# A minibinder against a Cardiobacteriaceae acyl-CoA thioesterase

The starting design is a 70-residue minibinder, an N-terminal loop followed by two helices, set against an acyl-CoA thioesterase from Cardiobacteriaceae. Its loop lies over the target's strands, its first helix follows a helical face, and its second helix meets a strand edge and nearby loops.

The target sequence: MYAHQTTIEVRWGDMDAYGHVNNTVFFRYFEMARFRYFEALNLCEDGVIPTIVLAAIECQFKRALVYPATIVVHTRVLDLGSSSLKMQAMIECEGELCAQATATMVWVDSQTHKPQKIPMQAREKIKAHEQFDKRADEYYSDC

The starting binder: GLPPFLFAGLKPEQFNLDQLKGMIDYIKEREEMIKSLRGRMTPDQFKFFMDLNRAELAAFEEVYERKAAQ

In silico complex, binder last:
């Protein structure tokens, strides 16, 4: 089950000349949802946002979107590395899957531009929100 | 809503002309969002995000111009 949902209204300006939402706009929807995910977990320190960048994304487009529409972007964290996390997202409209993506996000030192370890507090908040320990135990408990 | 704090690992060579135009418009819009968040960033963070966004825009514009000339 996805841990977070973001509701987005498709804008008329999101449409291209072919009468559908341009596929590149889906990356903006995914990005908005990732941002909302991190904001909901309050990953800021002393009012300063974290320096997290997108290192890679793969997307599968399943169904076209047409204005007007309201979409829901479901997001979750699949895995946590030392400086990185893997996120999964899917976009649905009226219960139909429109697109899905897997993204790799990296914490970065803003001065050196190099990867840095995920802060302990951020790691703990993500683990609690995703309930990794509970999901992992249930998955392997029969083994 | 809140502007993106994530910058794409997307390669402009992967996109056709219509998609490149859409990405260029988006990256220009994102620059304004980064500016609006300046108060929630250190000076180094602001410079980092602005430099990254401007570099991404330049890369997409270069590929757009090259493909449009073909």
């Amino acid at each position: 089950m996805y841990a977070h949902q973001t509701t987005i209204e498709v804008r008329w300006g999101d449409m291209d000349a072919y009468g559908h939402v341009n596929n590149t706009v889906f990356f903006r929807y995914f990005e908005m949802a990732r941002f909302r995910y991190f904001e909901a977990l309050n990953l800021c320190e002393d009012g300063v946002i974290p320096t997290i960048v997108l290192a890679a994304i793969e997307c599968q487009f399943k169904r076209a979107l047409v204005y007007p529409a309201t979409i829901v972007v479901h997001t979750r964290v699949l895995d946590l590395g030392s400086s990185s996390l893997k996120m999964q997202a899917m976009i649905e409209c009226e219960g139909e899957l429109c697109a899905q993506a897997t993204a790799t996000m990296v914490w970065v030192d803003s001065q050196t531009h190099k990867p840095q370890k995920i802060p302990m507090q951020a790691r703990e908040k993500i683990k609690a929100h995703e309930q990794f320990d509970k999901r992992a135990d249930e998955y392997y408990s029969d083994c | 809503g809140l502007p993106p704090f994530l910058f794409a690992g997307l390669k402009p060579e992967q996109f056709n002309l219509d998609q490149l135009k859409g990405m260029i418009d988006y990256i220009k819009e994102r620059e304004e969002m980064i500016k609006s968040l300046r108060g929630r960033m250190t000076p180094d963070q602001f410079k980092f995000f602005m430099d990254l966004n401007r570099a991404e825009l330049a890369a997409f514009e270069e590929v757009y111009e090259r493909k449009a000339a073909q």

All structures and binding outcomes here are computational estimates, and none has been measured. Each step makes swaps in the incumbent, the best binder so far.

## The loops and the helical contacts

Step 1 pairs P4L with L10I. Binder P4 has no lasting contact, while L10 rests against target F27 and I57. The pair appears to have no real effect on predicted binding, and the starting design stays. I10 keeps both partners, and L4 only grazes target E31 and F35. One aliphatic side chain seems able to stand in for another at position 10.

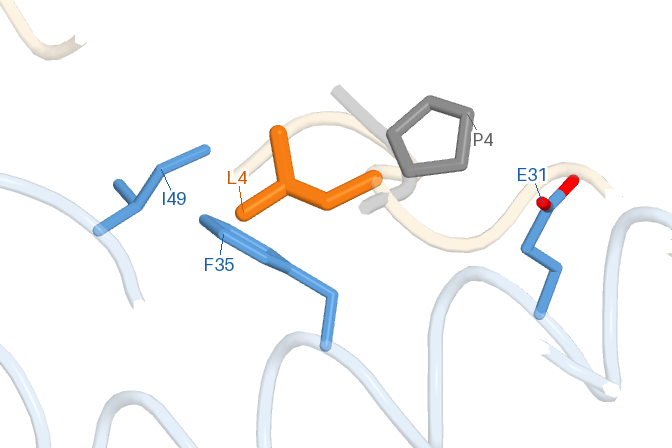
P4L near target E31, F35 and I49, with the old side chain in gray, the new one in orange and target residues in blue. Each close-up shows one of several predicted models, with close polar atoms joined by dashes; the description keeps to bonds found in a majority of the models.

Step 2 makes A8S and R40F. Binder A8 brushes target L54. R40 forms a salt bridge with target E39 and meets I49 through both packing and a backbone hydrogen bond. Against the incumbent, the prediction is essentially unchanged, so neither swap is kept. S8 makes no regular contact, F40 retains only the backbone bond, and binder D18 gains a backbone hydrogen bond to target N22. The salt bridge may be dispensable, unless that gain masks its loss.

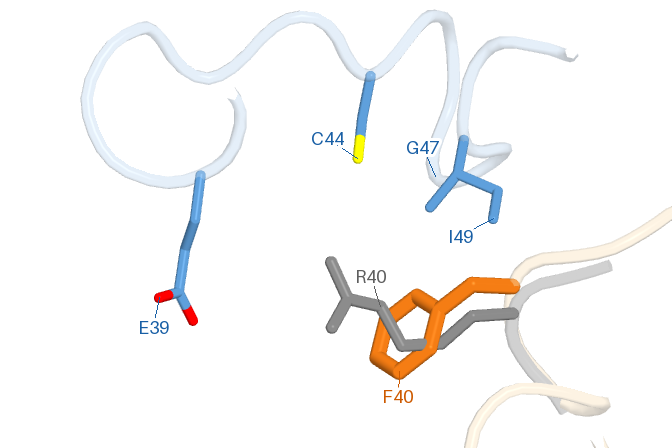
R40F with target E39, C44, G47 and I49.

Step 3 combines Y26L and D44S. Binder Y26 lies against target R28 and E31, hydrogen bonding to the latter, and D44 contacts and hydrogen bonds to target Q111. The short version is likely better binding, and this becomes the incumbent. L26 now sits on target T24 and R28, while S44 hydrogen bonds to S110. Leucine may suit the nonpolar parts of those side chains, and a small hydroxyl may fit the target loop more easily, but the two effects cannot be separated.

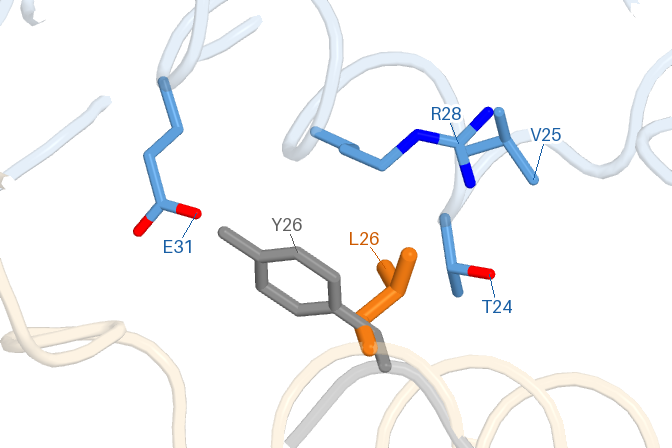
Y26L among target T24, V25, R28 and E31.

## The second helix and the strand edge

Step 4 tries F48L and F49R. Binder F48 nestles among target T51, V53, V108, S110 and H113, with F49 beside it on T51. These swaps appear to impair predicted binding severely and are dropped. The variant cannot be placed reliably, so there are no new contacts to read. Shrinking one ring and replacing the other with a charge plausibly disrupts a largely nonpolar patch.

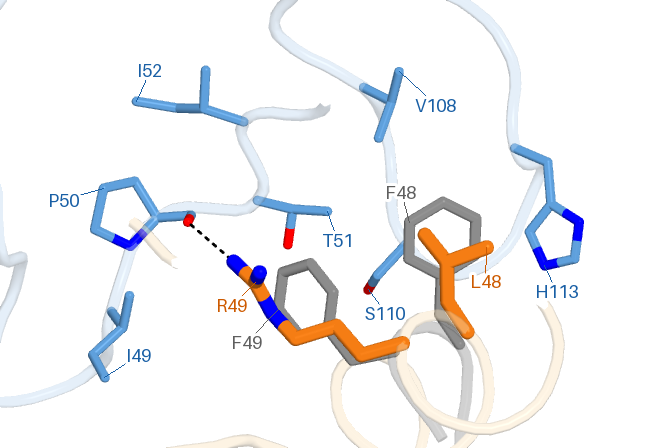
F48L and F49R beside target residues including T51, V108, S110 and H113.

Step 5 takes the same two phenylalanines, on the same patch, and makes F48N and F49N. The prediction is a large regression from the incumbent, which stays. Again the binding mode is uncertain. Short polar amides would cover the target's valines poorly and are costly to bury without hydrogen-bond partners.

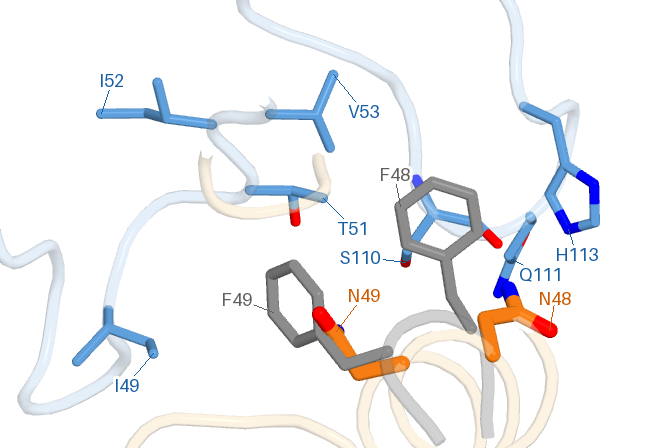
F48N and F49N, laid onto the earlier design's pose, near target T51, V53, S110 and H113.

## The N-terminal loop and both helices

Step 6 brings A8Y, Q19L, G22L and M33V. In the incumbent, A8 sits on target A55, Q19 on T24 and M33 on F35, while G22 just reaches T24. In short, much worse binding is likely, and the set is discarded. No dependable complex emerges. Bulky groups at 8 and 22 could crowd a close approach, though any of the four swaps might contribute.

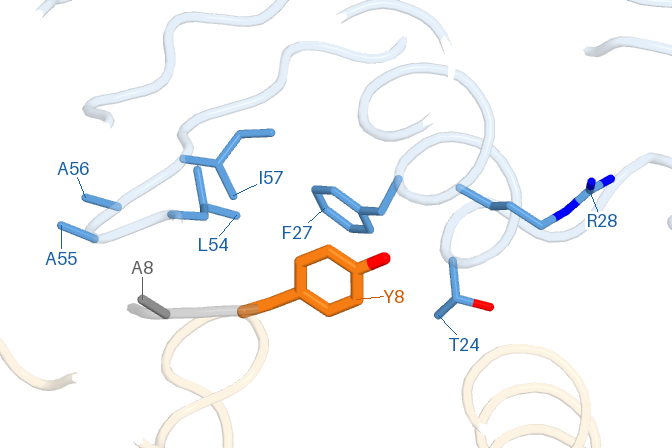
A8Y with surrounding target residues, including F27, L54, A55 and I57.

Step 7 makes P4M, F7T, D18E and F49E. Binder P4 is free of regular contacts, F7 skims target F27 and L54, D18 skims target Y18 and N22, and F49 rests on T51. The combination appears to weaken predicted binding sharply and is not kept. With the pose unresolved I can only suggest a cause, such as the cost of burying a carboxylate at 49 against the strand.

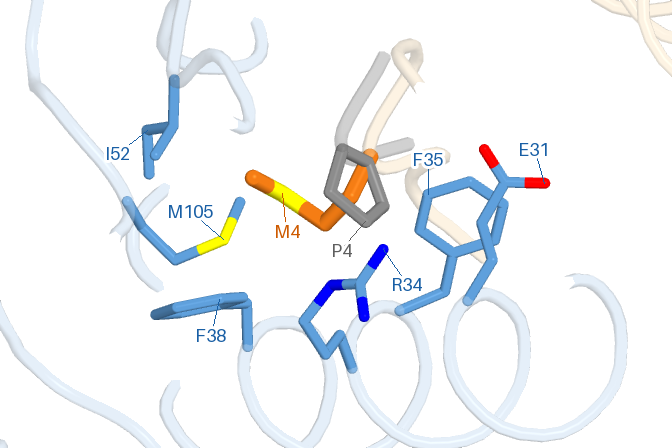
P4M near target E31, R34, F35 and F38.

Step 8 combines P3I, L6M, R30F and F49W. Binder P3 has no settled partner, L6 grazes target L54, R30 packs and forms a salt bridge with target E31, and F49 lies on T51. The computed result falls far below the incumbent, which stands. This variant also lacks a trustworthy pose. R30F removes a charge partner for E31, and tryptophan may be too large at 49, but neither is tested alone.

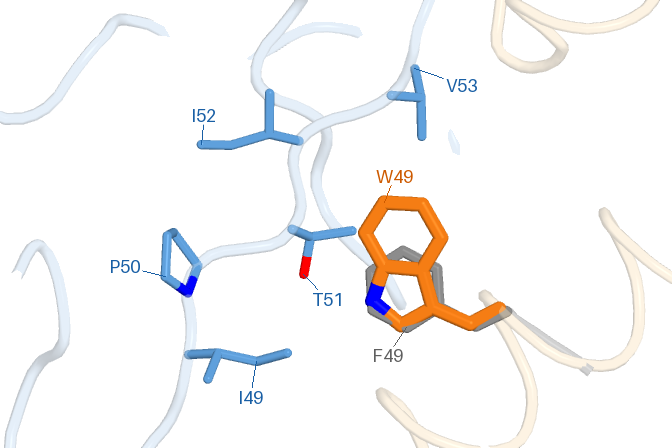
F49W, laid onto the earlier design's pose, beside target I49 through V53.

Step 9 introduces A8G, Q19E, M33F and A68K. Binder A8, Q19 and M33 contact target A55, T24 and F35 respectively, and A68 has no regular partner. The upshot is likely better binding, and all four swaps enter the incumbent. G8 makes a backbone-to-backbone hydrogen bond with target I57, E19 stays on T24, F33 lies against F35, and K68 remains unengaged. Glycine may let the loop approach the strand, which would fit the earlier result with tyrosine, and F33 offers ring-to-ring packing. The gain belongs to the set as a whole.

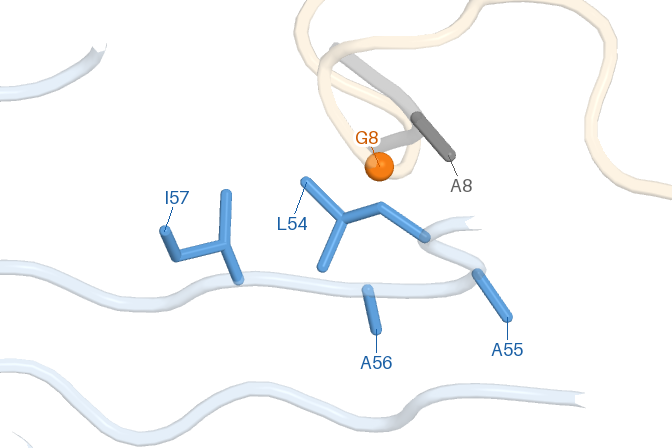
A8G along target L54, A55, A56 and I57.

## Around target F27 and I57

Step 10 makes L6R, F7A, L10Y and M23I. Binder L6 and F7 lightly touch target L54, L10 spans F27 and I57, and M23 sits on T24. The swaps appear to impair predicted binding, so the incumbent holds. R6 loses steady contact, A7 still brushes L54, I23 keeps T24, and Y10 reaches I57 but no longer F27. The loop has probably given up useful nonpolar packing.

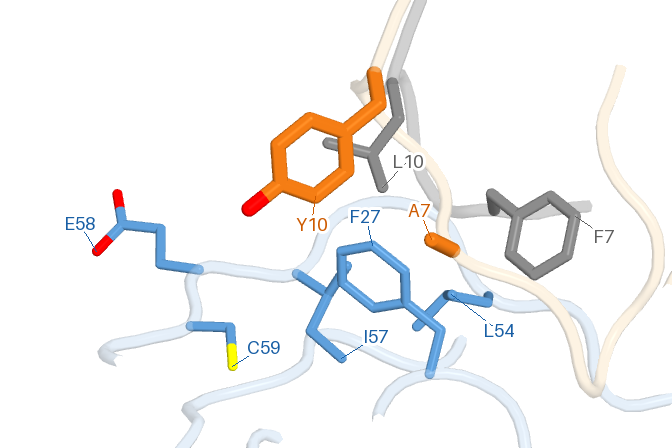
L10Y and F7A near target F27, L54, I57, E58 and C59.

Step 11 pairs L10F with E29D. Binder L10 lies against target F27 and I57, and E29 forms salt bridges with target R11 and R28. The prediction is a regression from the incumbent, and both are dropped. F10 keeps the leucine's partners, but D29 only grazes R28. Aspartate has the same charge and is one methylene shorter, so it probably cannot reach the arginines. A ring at 10 may also fit less well than an aliphatic chain.

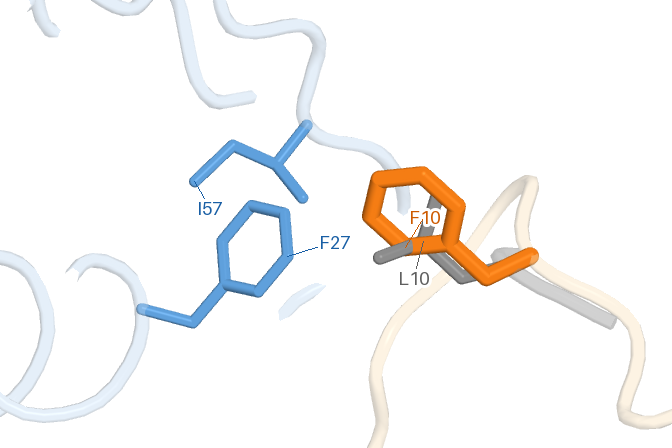
L10F beside target F27 and I57.

## The strands and the turn between the binder's helices

Step 12 tries F7L and F48I. Binder F7 is in light contact with target L54, while F48 covers T51, V53, V108, S110 and H113. Put briefly, much worse binding is likely, and the incumbent stays. L7 skims target F27, L54 and I57. I48 holds S110 and H113 but loses T51, V53 and V108. With F49 untouched this time, position 48 is the stronger suspect: a short, branched side chain seems unable to span the patch as the ring does.

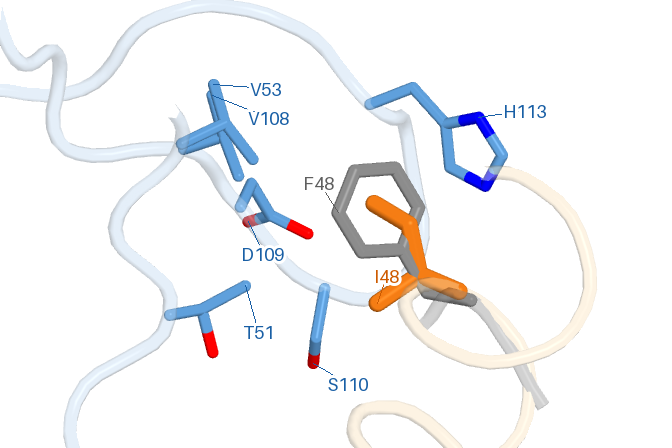
F48I with target T51, V53, V108, D109, S110 and H113.

Step 13 makes L37G and T42P. Binder L37 rests on target F35, and T42 brushes V48 and S110. This pair appears to reduce predicted binding and is set aside. Neither new residue keeps a steady contact, and binder R40 loses its salt bridge to target E39 along with its packing and backbone bond at I49. A flexible glycine in the helix and a rigid proline in the turn probably reshape the segment that presents R40.

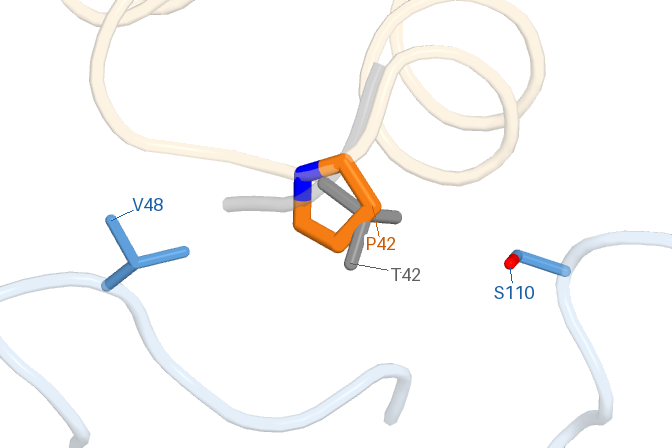
T42P near target V48 and S110.

Step 14 combines L2F and E29Q. Binder L2 has no persistent contact, and E29 pairs with target R11 and R28. The model shows no real change from the incumbent, which is retained. F2 settles onto target V53, A55, V106 and V108, while neutral Q29 only skims the arginines. New packing may offset the lost salt bridges, or both effects may be small.

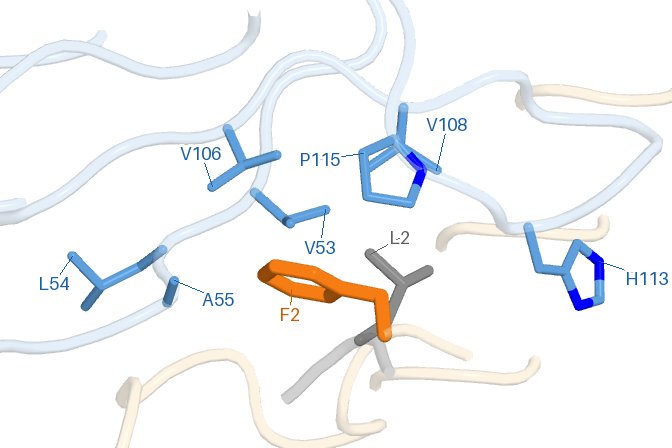
L2F among target residues including V53, A55, V106 and V108.

Step 15 pairs F7M with F49L. Binder F7 grazes target L54, and F49 lies on T51. The short version is likely better binding, giving a new incumbent. M7 lightly touches target L54 and I57, and L49 does the same at T51 and V53. Elsewhere, binder M23 gains packing against target F27, while F48 loses V53. These contacts do not clearly explain the gain, though slimmer nonpolar side chains may let the binder settle differently.

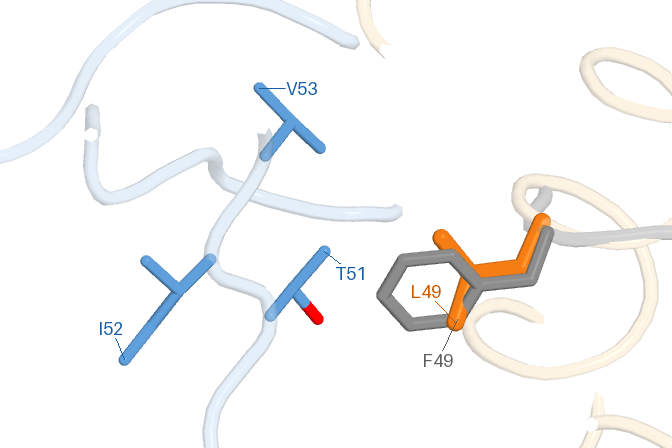
F49L beside target T51, I52 and V53.

Step 16 makes P4L and F5Y. Binder P4 now brushes target L54, and F5 sits on V53. The swaps appear to leave predicted binding about where it was and are not kept. L4 has no lasting contact, Y5 skims L54 and A55, and binder L2 loses a contact it had acquired with target H113. The tip of the loop seems able to rearrange at little cost.

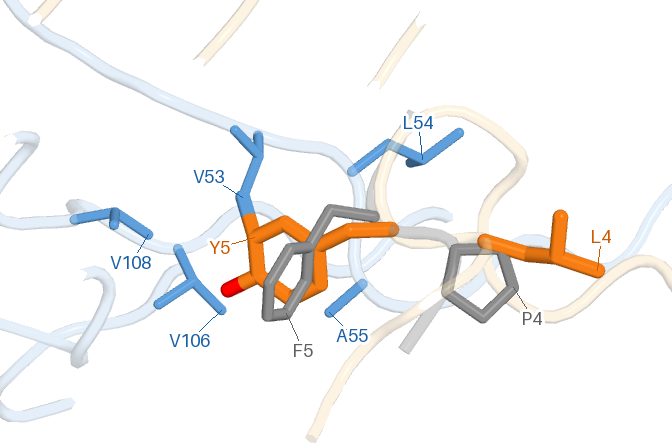
F5Y and P4L near target V53, L54, A55, V106 and V108.

## What the target wants

The best design comes from step 15 and carries F7M, A8G, Q19E, Y26L, M33F, D44S, F49L and A68K. It is predicted to bind far better than the start, with a confidently modelled interface.

Its sequence: GLPPFLMGGLKPEQFNLDELKGMIDLIKEREEFIKSLRGRMTPSQFKFLMDLNRAELAAFEEVYERKKAQ

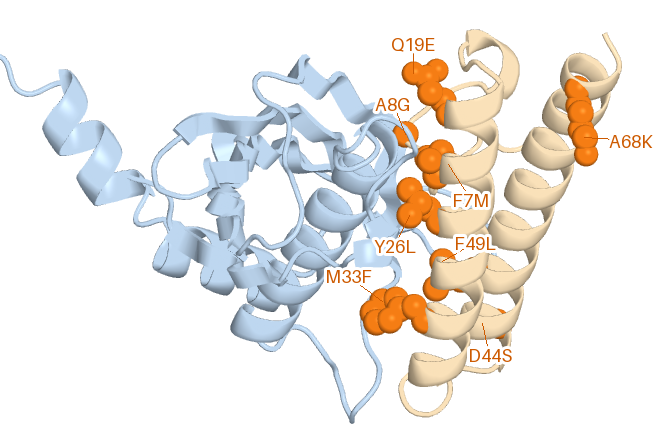
The whole final complex, with the target in pale blue, the binder in pale orange and side chains that differ from the start as orange spheres.

The predictions favor phenylalanine at binder position 48, spread across target T51, V108, S110 and H113. Every variant that replaces it fares far worse, although each includes another swap. Beside it, they favor a nonpolar residue of moderate size at 49, with S44 and Q45 hydrogen bonding to target S110, T51 and the I49 backbone.

Along the first helix, the favored design places M23 and L26 over target T24, F27 and R28, and F33 and L37 against target F35. Binder E29 faces target R11 and R28, and binder R30 faces target E31. In the N-terminal loop, the predictions favor glycine at 8, bonding to the backbone of target L54 and I57, and leucine or isoleucine at 10 against F27 and I57.

The things to avoid, all inferred from combined swaps, are polar or oversized groups at 49, bulk at 8, rings at 10, a shortened acid at 29, and changes that unseat the binder's backbone at 40 from target I49.